Client: The target is preprotein translocase subunit SecB: MIDLEKTMVREIKYVNKLGDNATINLESSIKYDSNYNKKEQQSLGKVFLKVGDEDGKKDFYLSIEFHGVFHVDEDLEADVVSNETYKLLYPHLQAYVSSVTALSGIPPLRLPSFQ

The starting nanobody is: QVQLQESGGGLVMTGGSLRLSCAVSGRTSKLMMMAWFRQAPGKEREFVSGMAVGEGTLYSADSVKDRFTISRDKTKNTVYLQMNSLKPEDTAVYYCAADRELHFLSYNRPEAYDYWGQGTQVTVSS

Predicted starting complex, target first:
């Protein structure tokens, strides 16, 4: 049993300087790190989202560091915990990204859905 | 370290089919993105098809959308590209690519991918 106990947005950077009729191609990435402590029955999941180009000071940039704290009630392999915690945390990230982008006057960014 | 090795290329007649394989070895548990690219003589490397490994989302270039299918066999750590209804313009070196990050907007950019195979030649003749 793996339960999501808490979520936290640790950092967000957002810049939207796009003009009304701008056409852009965006780079994007999602990275996931999982730190599983079997002894404490805990795992810390860290999702890093990047859209746009932070270093170039482009007209659009979104960066989010999003954490989840999990209780792991079983003796599981680290890879299993990593995969399962990512699946559990992902819908929360989807909701957050959709809300931030929709309220910013642009079409919502659609993250891929698990099938 | 991740290593990619393509196979299955060759000569095929127009209208024929071919299945490419990409064997993935090394530290594969952290891969989030897989893709196929191709490069014809005198042209830039272009995106063919891709997959978000965990999510299962598939991406395809419009030019191959109804003819080529990417798939994965998790038990063999192998990614496939099924190519049907082949045309002479599909002649190219086909490359397998992978990355540790998911690229949901920039999946079609070669620079998004850190790991590359050496390529396999596909030649479609009349």
């Amino acid at each position: 049993m793996i339960d999501l106990e808490k979520t936290m947005v640790r950092e967000i950077k957002y810049v939207n300087k796009l003009g009304d009729n701008a056409t852009i191609n965006l780079e994007s990435s999602i990275k996931y790190d999982s730190n599983y402590n079997k002894k404490e029955q805990q795992s810390l999941g860290k999702v890093f989202l990047k859209v746009g180009d932070e270093d170039g000071k482009k007209d659009f940039y979104l960066s989010i560091e999003f954490h989840g704290v999990f209780h792991v009630d079983e003796d599981l392999e680290a890879d299993v915990v990593s995969n399962e915690t990512y699946k559990l945390l992902y819908p929360h990230l989807q909701a957050y990204v959709s809300s931030v982008t929709a309220l910013s006057g642009i079409p919502p960014l659609r993250l891929p859905s698990f099938q | 370290q991740v290593q990619l090795q393509e196979s299955g290329g060759g000569l095929v007649m127009t209208g024929g089919s071919l299945r490419l394989s990409c064997a993935v070895s090394g530290r594969t548990s952290k891969l989030m993105m897989m893709a196929w690219f191709r490069q014809a003589p005198g042209k830039e490397r272009e995106f063919v098809s891709g997959m978000a490994v965990g999510e299962g989302t598939l991406y395809s270039a419009d030019s191959v959308k109804d003819r080529f299918t990417i798939s994965r066999d998790k038990t063999k750590n192998t990614v496939y590209l099924q190519m049907n209804s082949l045309k002479p313009e599909d002649t190219a070196v086909y490359y397998c690519a992978a990355d540790r990050e998911l690229h949901f907007l920039s999946y079609n950019r070669p620079e998004a991918y850190d790991y590359w195979g050496q390529g396999t030649q596909v030649t479609v003749s009349s």

Consultant: Every structure and binding verdict here comes from computation rather than experiment.

Client: Quick check on alanine in place of the binder's Gly54 and tryptophan in place of Glu55: gain, loss, or wash?

Consultant: A large predicted loss. In the starting CDR2, Gly54 grazes target Phe114, while Glu55 rests against Tyr86, Tyr90 and Phe114 and hydrogen-bonds to Tyr86 and the Gln115 backbone. The variant cannot be placed reliably, so its contacts offer no explanation.

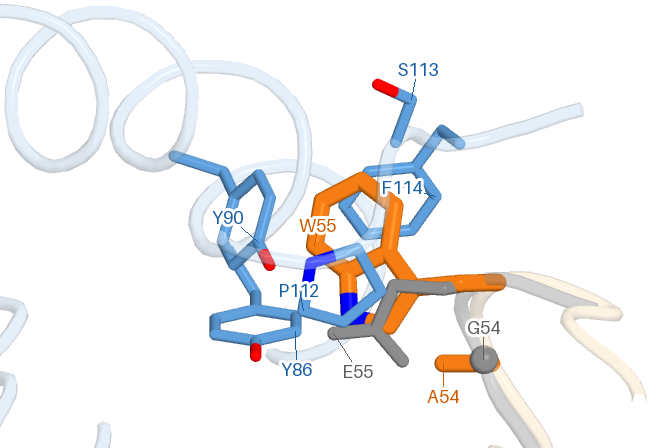
Alanine in place of Gly54 and tryptophan in place of Glu55, overlaid on the earlier pose, with old side chains gray, new ones orange, and target residues including Tyr86 and Phe114 blue. Dashes in these pictures mark polar contacts in a single prediction; some don't hold up in repeat predictions, and the text doesn't count them.

Client: Would tryptophan in place of Glu55 with asparagine in place of Leu105 bind any differently from the start?

Consultant: Yes, far more weakly, by prediction. Leu105, in CDR3, lies against target Leu26, Ser28 and Leu109. No dependable pose shows what either replacement does.

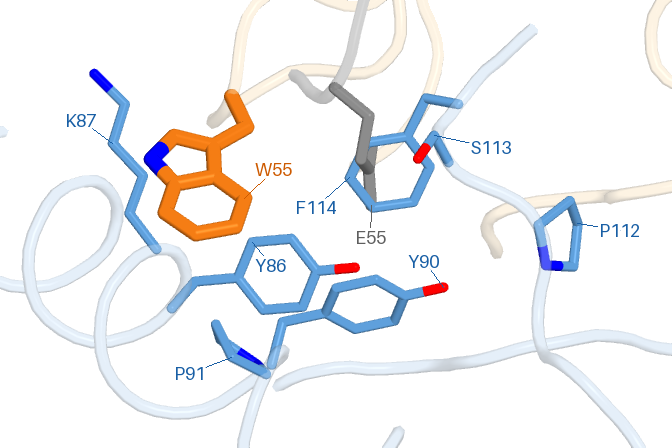
Tryptophan in place of Glu55, with target Tyr86, Lys87, Tyr90 and Phe114.

Client: Should I prioritize tryptophan in place of Glu55 with tyrosine in place of Arg100?

Consultant: No, predicted binding falls sharply. The binder's Arg100 has no stable target contact to lose, and the variant's placement is again uncertain.

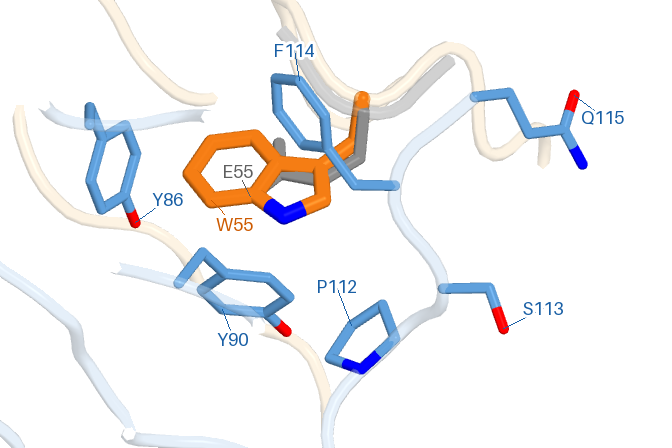
Tryptophan in place of Glu55, with target Tyr86, Tyr90 and Gln115.

Client: How does glutamine in place of Ala52 look, with tryptophan in place of Glu55?

Consultant: Poor; modelled binding deteriorates greatly. Ala52 makes no lasting contact, and the variant has no trustworthy pose. These rounds all share Trp55, suggesting it is troublesome in the starting design, though none tests it alone.

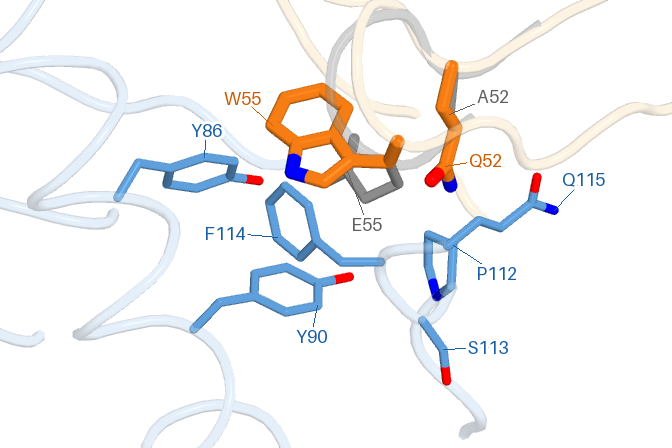
Glutamine in place of Ala52 and tryptophan in place of Glu55, overlaid on the earlier pose near target Tyr86 and Phe114.

Client: With alanine in place of Gly54, asparagine in place of Leu105 and phenylalanine in place of Tyr107, is binding tightened or loosened?

Consultant: Tightened, the predictions say, making this the best design so far. Ala54 adds a methyl group and meets Tyr86 on a target helix. Asn105 trades leucine's nonpolar contacts for packing on target Glu27 and hydrogen bonds to Ser28, including its backbone; an amide suits an exposed strand. Phe107, like the tyrosine, has no steady contact. The credit cannot be divided.

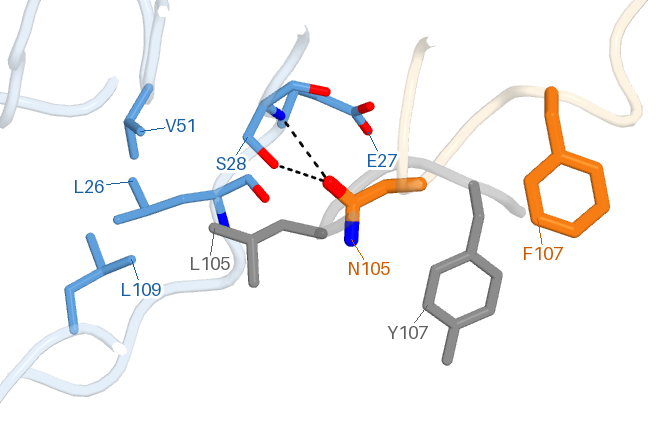
Asparagine in place of Leu105 and phenylalanine in place of Tyr107, with target Leu26, Glu27 and Ser28.

Client: Building on that, valine in place of Leu102, tryptophan in place of Phe104 and histidine in place of Asn105: gain, loss, or wash?

Consultant: A heavy computed loss. Val102 keeps leucine's contacts with target Ile30. However, Trp104 loses the backbone hydrogen bond to target Ser28, and His105 bonds to Leu26's backbone instead of Ser28. The larger rings may disturb pairing along this strand.

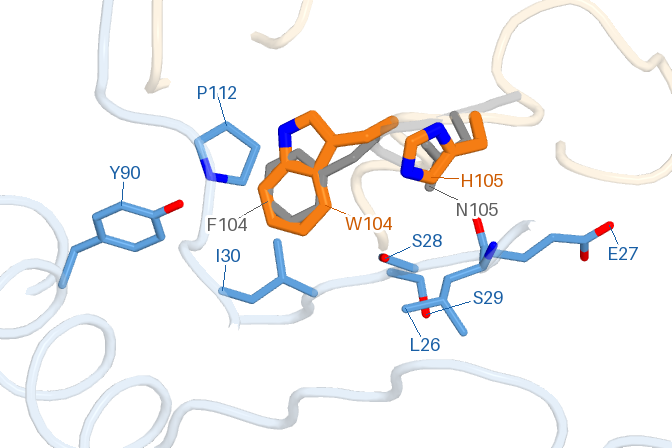
Tryptophan in place of Phe104 and histidine in place of Asn105, with target Leu26, Ser28 and Pro112.

Client: Would aspartate in place of Leu102 and lysine in place of Ser106 change binding?

Consultant: Yes, it is predicted to be much weaker. Asp102 still contacts target Ile30, and Lys106 forms a salt bridge with Glu27, which serine only brushes. But binder Phe104 loses its backbone bond to Ser28, and Glu55 loses target Tyr86. A charge beside nonpolar Ile30 may be costly, though either mutation could be responsible.

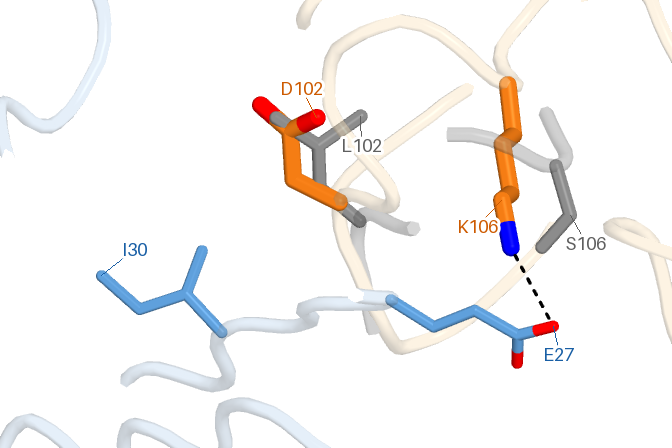
Aspartate in place of Leu102 and lysine in place of Ser106, with target Glu27 and Ile30.

Client: Is tyrosine in place of Phe104 with phenylalanine in place of Asn105 worth prioritizing?

Consultant: No, expected binding drops steeply. Both original residues hydrogen-bond to target Ser28, which a phenylalanine side chain at 105 cannot do. Without a reliable pose, the cause stays open.

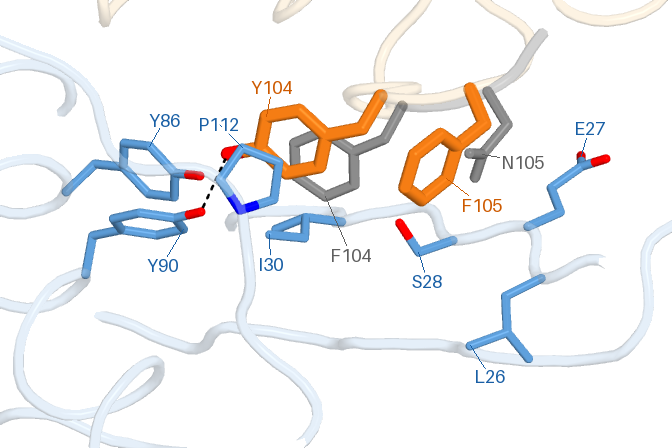
Tyrosine in place of Phe104 and phenylalanine in place of Asn105, with target Glu27, Ser28 and Ile30.

Client: How does glutamine in place of Phe104 look alone?

Consultant: Poor, with far weaker predicted binding. Glutamine hydrogen-bonds to target Ser28 and still touches Pro112, but loses the ring's packing on Ser28, Ser29 and Ile30. Binder Leu102 also stops packing against Ile30. Nonpolar bulk apparently matters more here than added hydrogen bonding.

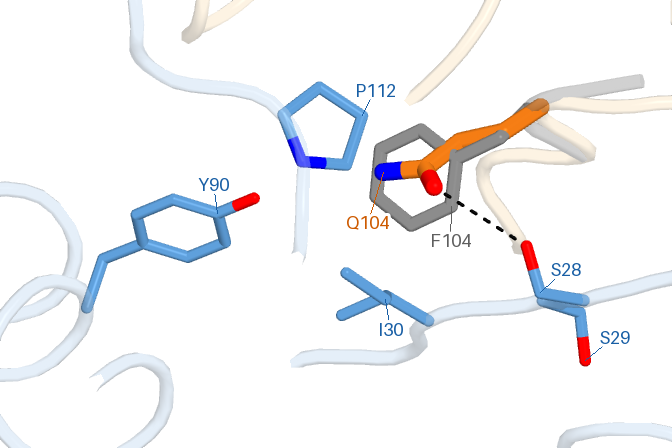
Glutamine in place of Phe104, with target Ser28, Ile30 and Pro112.

Client: Do tyrosine in place of Leu102 and glycine in place of Ser106 tighten or loosen binding?

Consultant: Seemingly neither, as modelled, so they are not kept. Tyr102 holds target Ile30 as leucine does, and Gly106 gives up only a faint touch on Glu27. Binder Asn105 sheds some contacts without evident net cost.

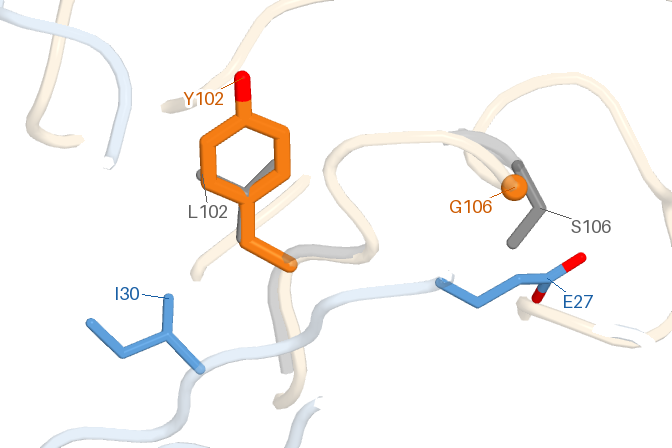
Tyrosine in place of Leu102 and glycine in place of Ser106, with target Glu27 and Ile30.

Client: Glutamine in place of Ala52 and phenylalanine in place of Leu102: gain, loss, or wash?

Consultant: A predicted gain, and both carry forward. Gln52 reaches target Phe114, which alanine does not. Phe102 keeps the backbone bond and packing with Ile30 and also meets Phe114. Fuller coverage of that ring plausibly helps, through either mutation or both.

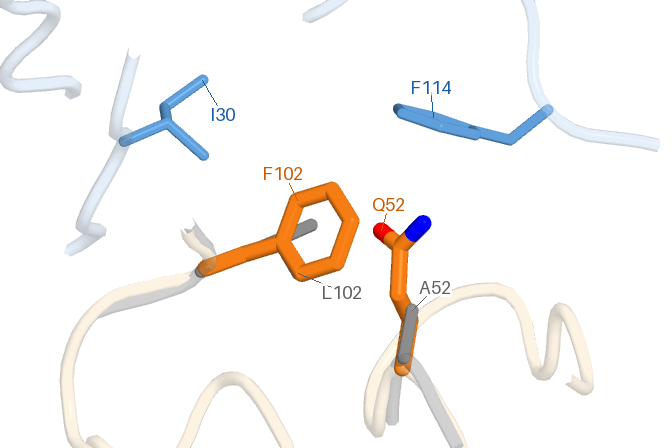
Glutamine in place of Ala52 and phenylalanine in place of Leu102, with target Ile30 and Phe114.

Client: Would leucine in place of Phe104 and glutamine in place of Asn105 bind differently from the best design so far?

Consultant: Essentially no differently, by prediction, so neither stays. Leu104 loses target Phe114 but retains the other packing and the Ser28 backbone bond. Gln105, another amide, still hydrogen-bonds to that backbone. Similar chemistry seems to be tolerated.

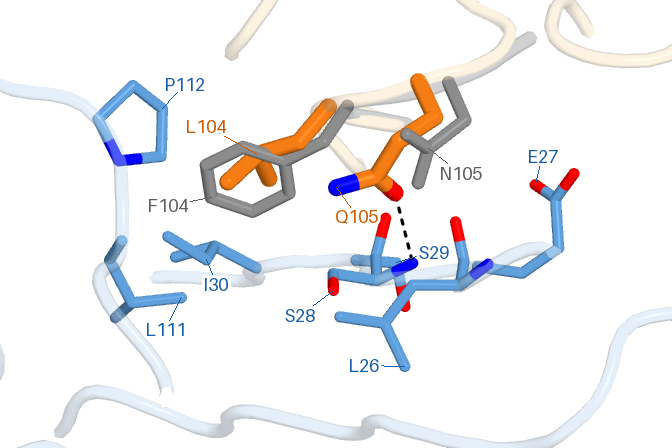
Leucine in place of Phe104 and glutamine in place of Asn105, with target Glu27, Ser28 and Ile30.

Client: Should I prioritize glycine in place of the binder's Lys30?

Consultant: Yes, predicted binding rises, and it is kept. Lys30, in CDR1, forms a salt bridge with target Asp33, whereas glycine merely skims Tyr32 and Ser82. Binder Arg100 also loses its bridge to Asp33, but escapes the like charge of target Lys31. That relief or a freer loop might help; the contacts alone don't settle it.

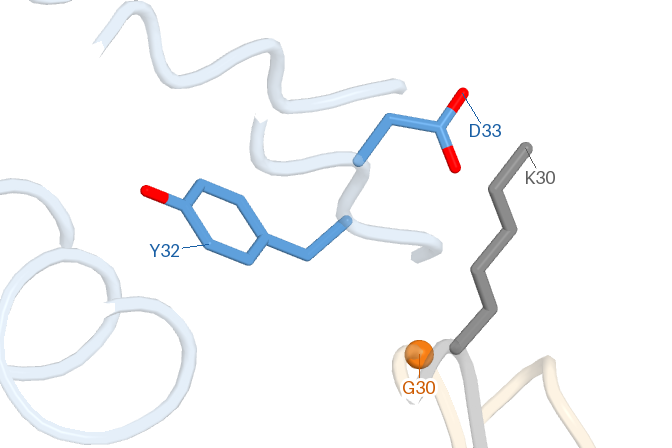
Glycine in place of Lys30, with target Tyr32 and Asp33.

Client: How does tryptophan in place of Phe102 look?

Consultant: Poor; computed binding declines. The backbone bond to target Ile30 survives, but the packing against it goes, as does binder Asn105's packing on Glu27. The indole may be too large to sit well.

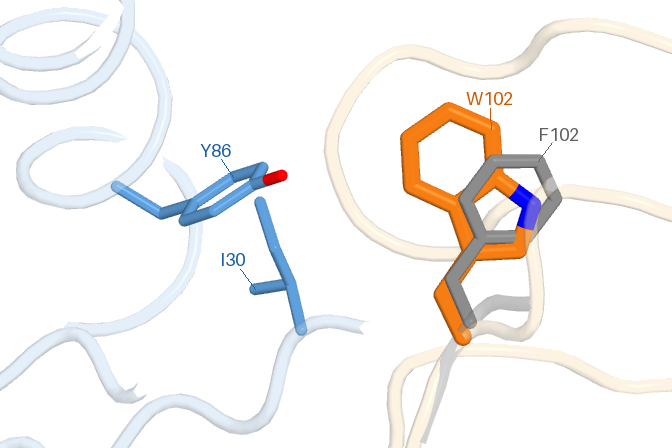
Tryptophan in place of Phe102, with target Ile30 and Tyr86.

Client: With aspartate in place of the binder's Ser29, arginine in place of Gly30 and leucine in place of Phe104, is binding tighter or looser?

Consultant: Looser, going by the predictions. Asp29, like serine, hardly touches the target, and Leu104 keeps phenylalanine's contacts. Arg30 hydrogen-bonds to target Asn35, and both it and Arg100 bridge to Asp33. Those bridges again accompany weaker predicted binding, though this round isolates no cause.

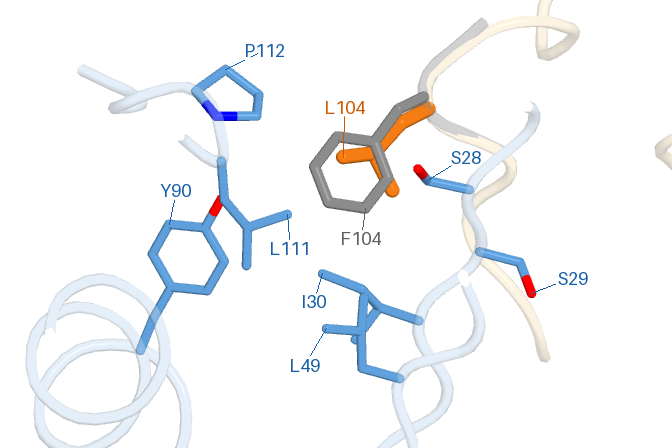
Leucine in place of Phe104, with target Ser28, Ile30 and Pro112.

Client: On the best design so far, tryptophan in place of Glu55 and tyrosine in place of Arg100: gain, loss, or wash?

Consultant: A modelled gain, and both are kept. Glu55 by now touches only target Lys87 and Phe114; Trp55 adds Tyr86 and Tyr90, an aromatic patch suited to a broad ring. Tyr100, like arginine, only grazes the target. The same pair fares far worse in round three, so the intervening mutations evidently change what fits.

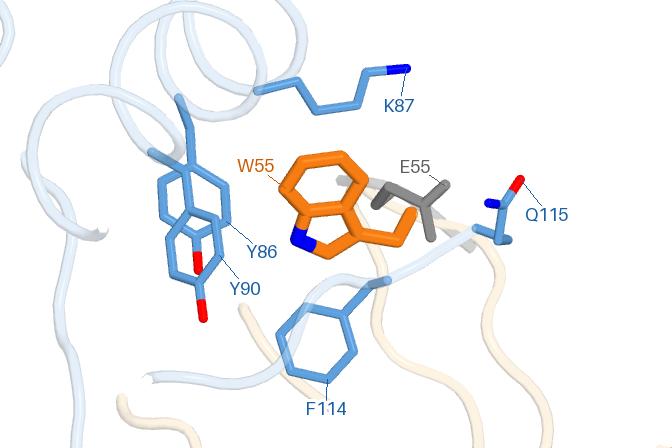
Tryptophan in place of Glu55, with target Tyr86, Lys87, Tyr90 and Phe114.

Client: Which design is best overall?

Consultant: That one, with a confidently modelled interface and far better predicted binding than the start. It carries Gly30, Gln52, Ala54, Trp55, Tyr100, Phe102, Asn105 and Phe107: QVQLQESGGGLVMTGGSLRLSCAVSGRTSGLMMMAWFRQAPGKEREFVSGMQVAWGTLYSADSVKDRFTISRDKTKNTVYLQMNSLKPEDTAVYYCAADYEFHFNSFNRPEAYDYWGQGTQVTVSS

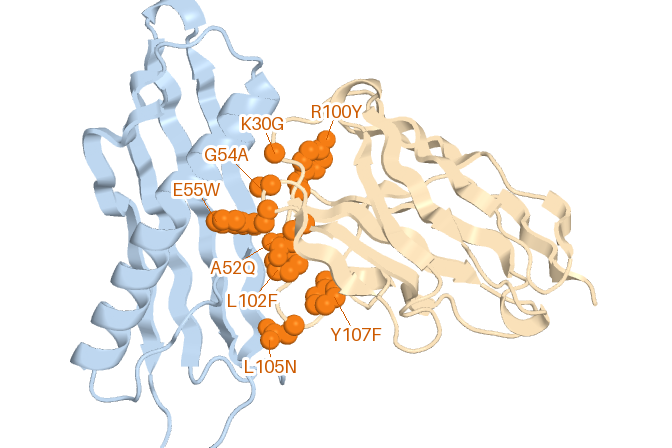
The final complex, with the target pale blue, the binder pale orange and the mutated side chains as orange spheres.

Client: What does this target want from a binder?

Consultant: The predictions favor a CDR3 paired along the target's strand, with backbone bonds from binder 102 to Ile30 and from 104 to Ser28, and Glu101 bonding to target Ser29. They favor phenylalanine at 102 and 104, with leucine a possible substitute at 104, and an amide at 105. In CDR2, they favor Gln52, Ala54 and Trp55 covering target Tyr86, Tyr90 and Phe114, though Trp55 succeeds only alongside the other retained mutations. In CDR1, Met32 lies against target Ile30 and Tyr86, and glycine is preferred to lysine at 30.

They argue against glutamine at 104 and tryptophan at 102 and, less certainly, against aspartate at 102 or larger rings at 104 and 105. Salt bridges alone are a poor guide, since the variants adding them to target Glu27 or Asp33 are predicted to bind more weakly.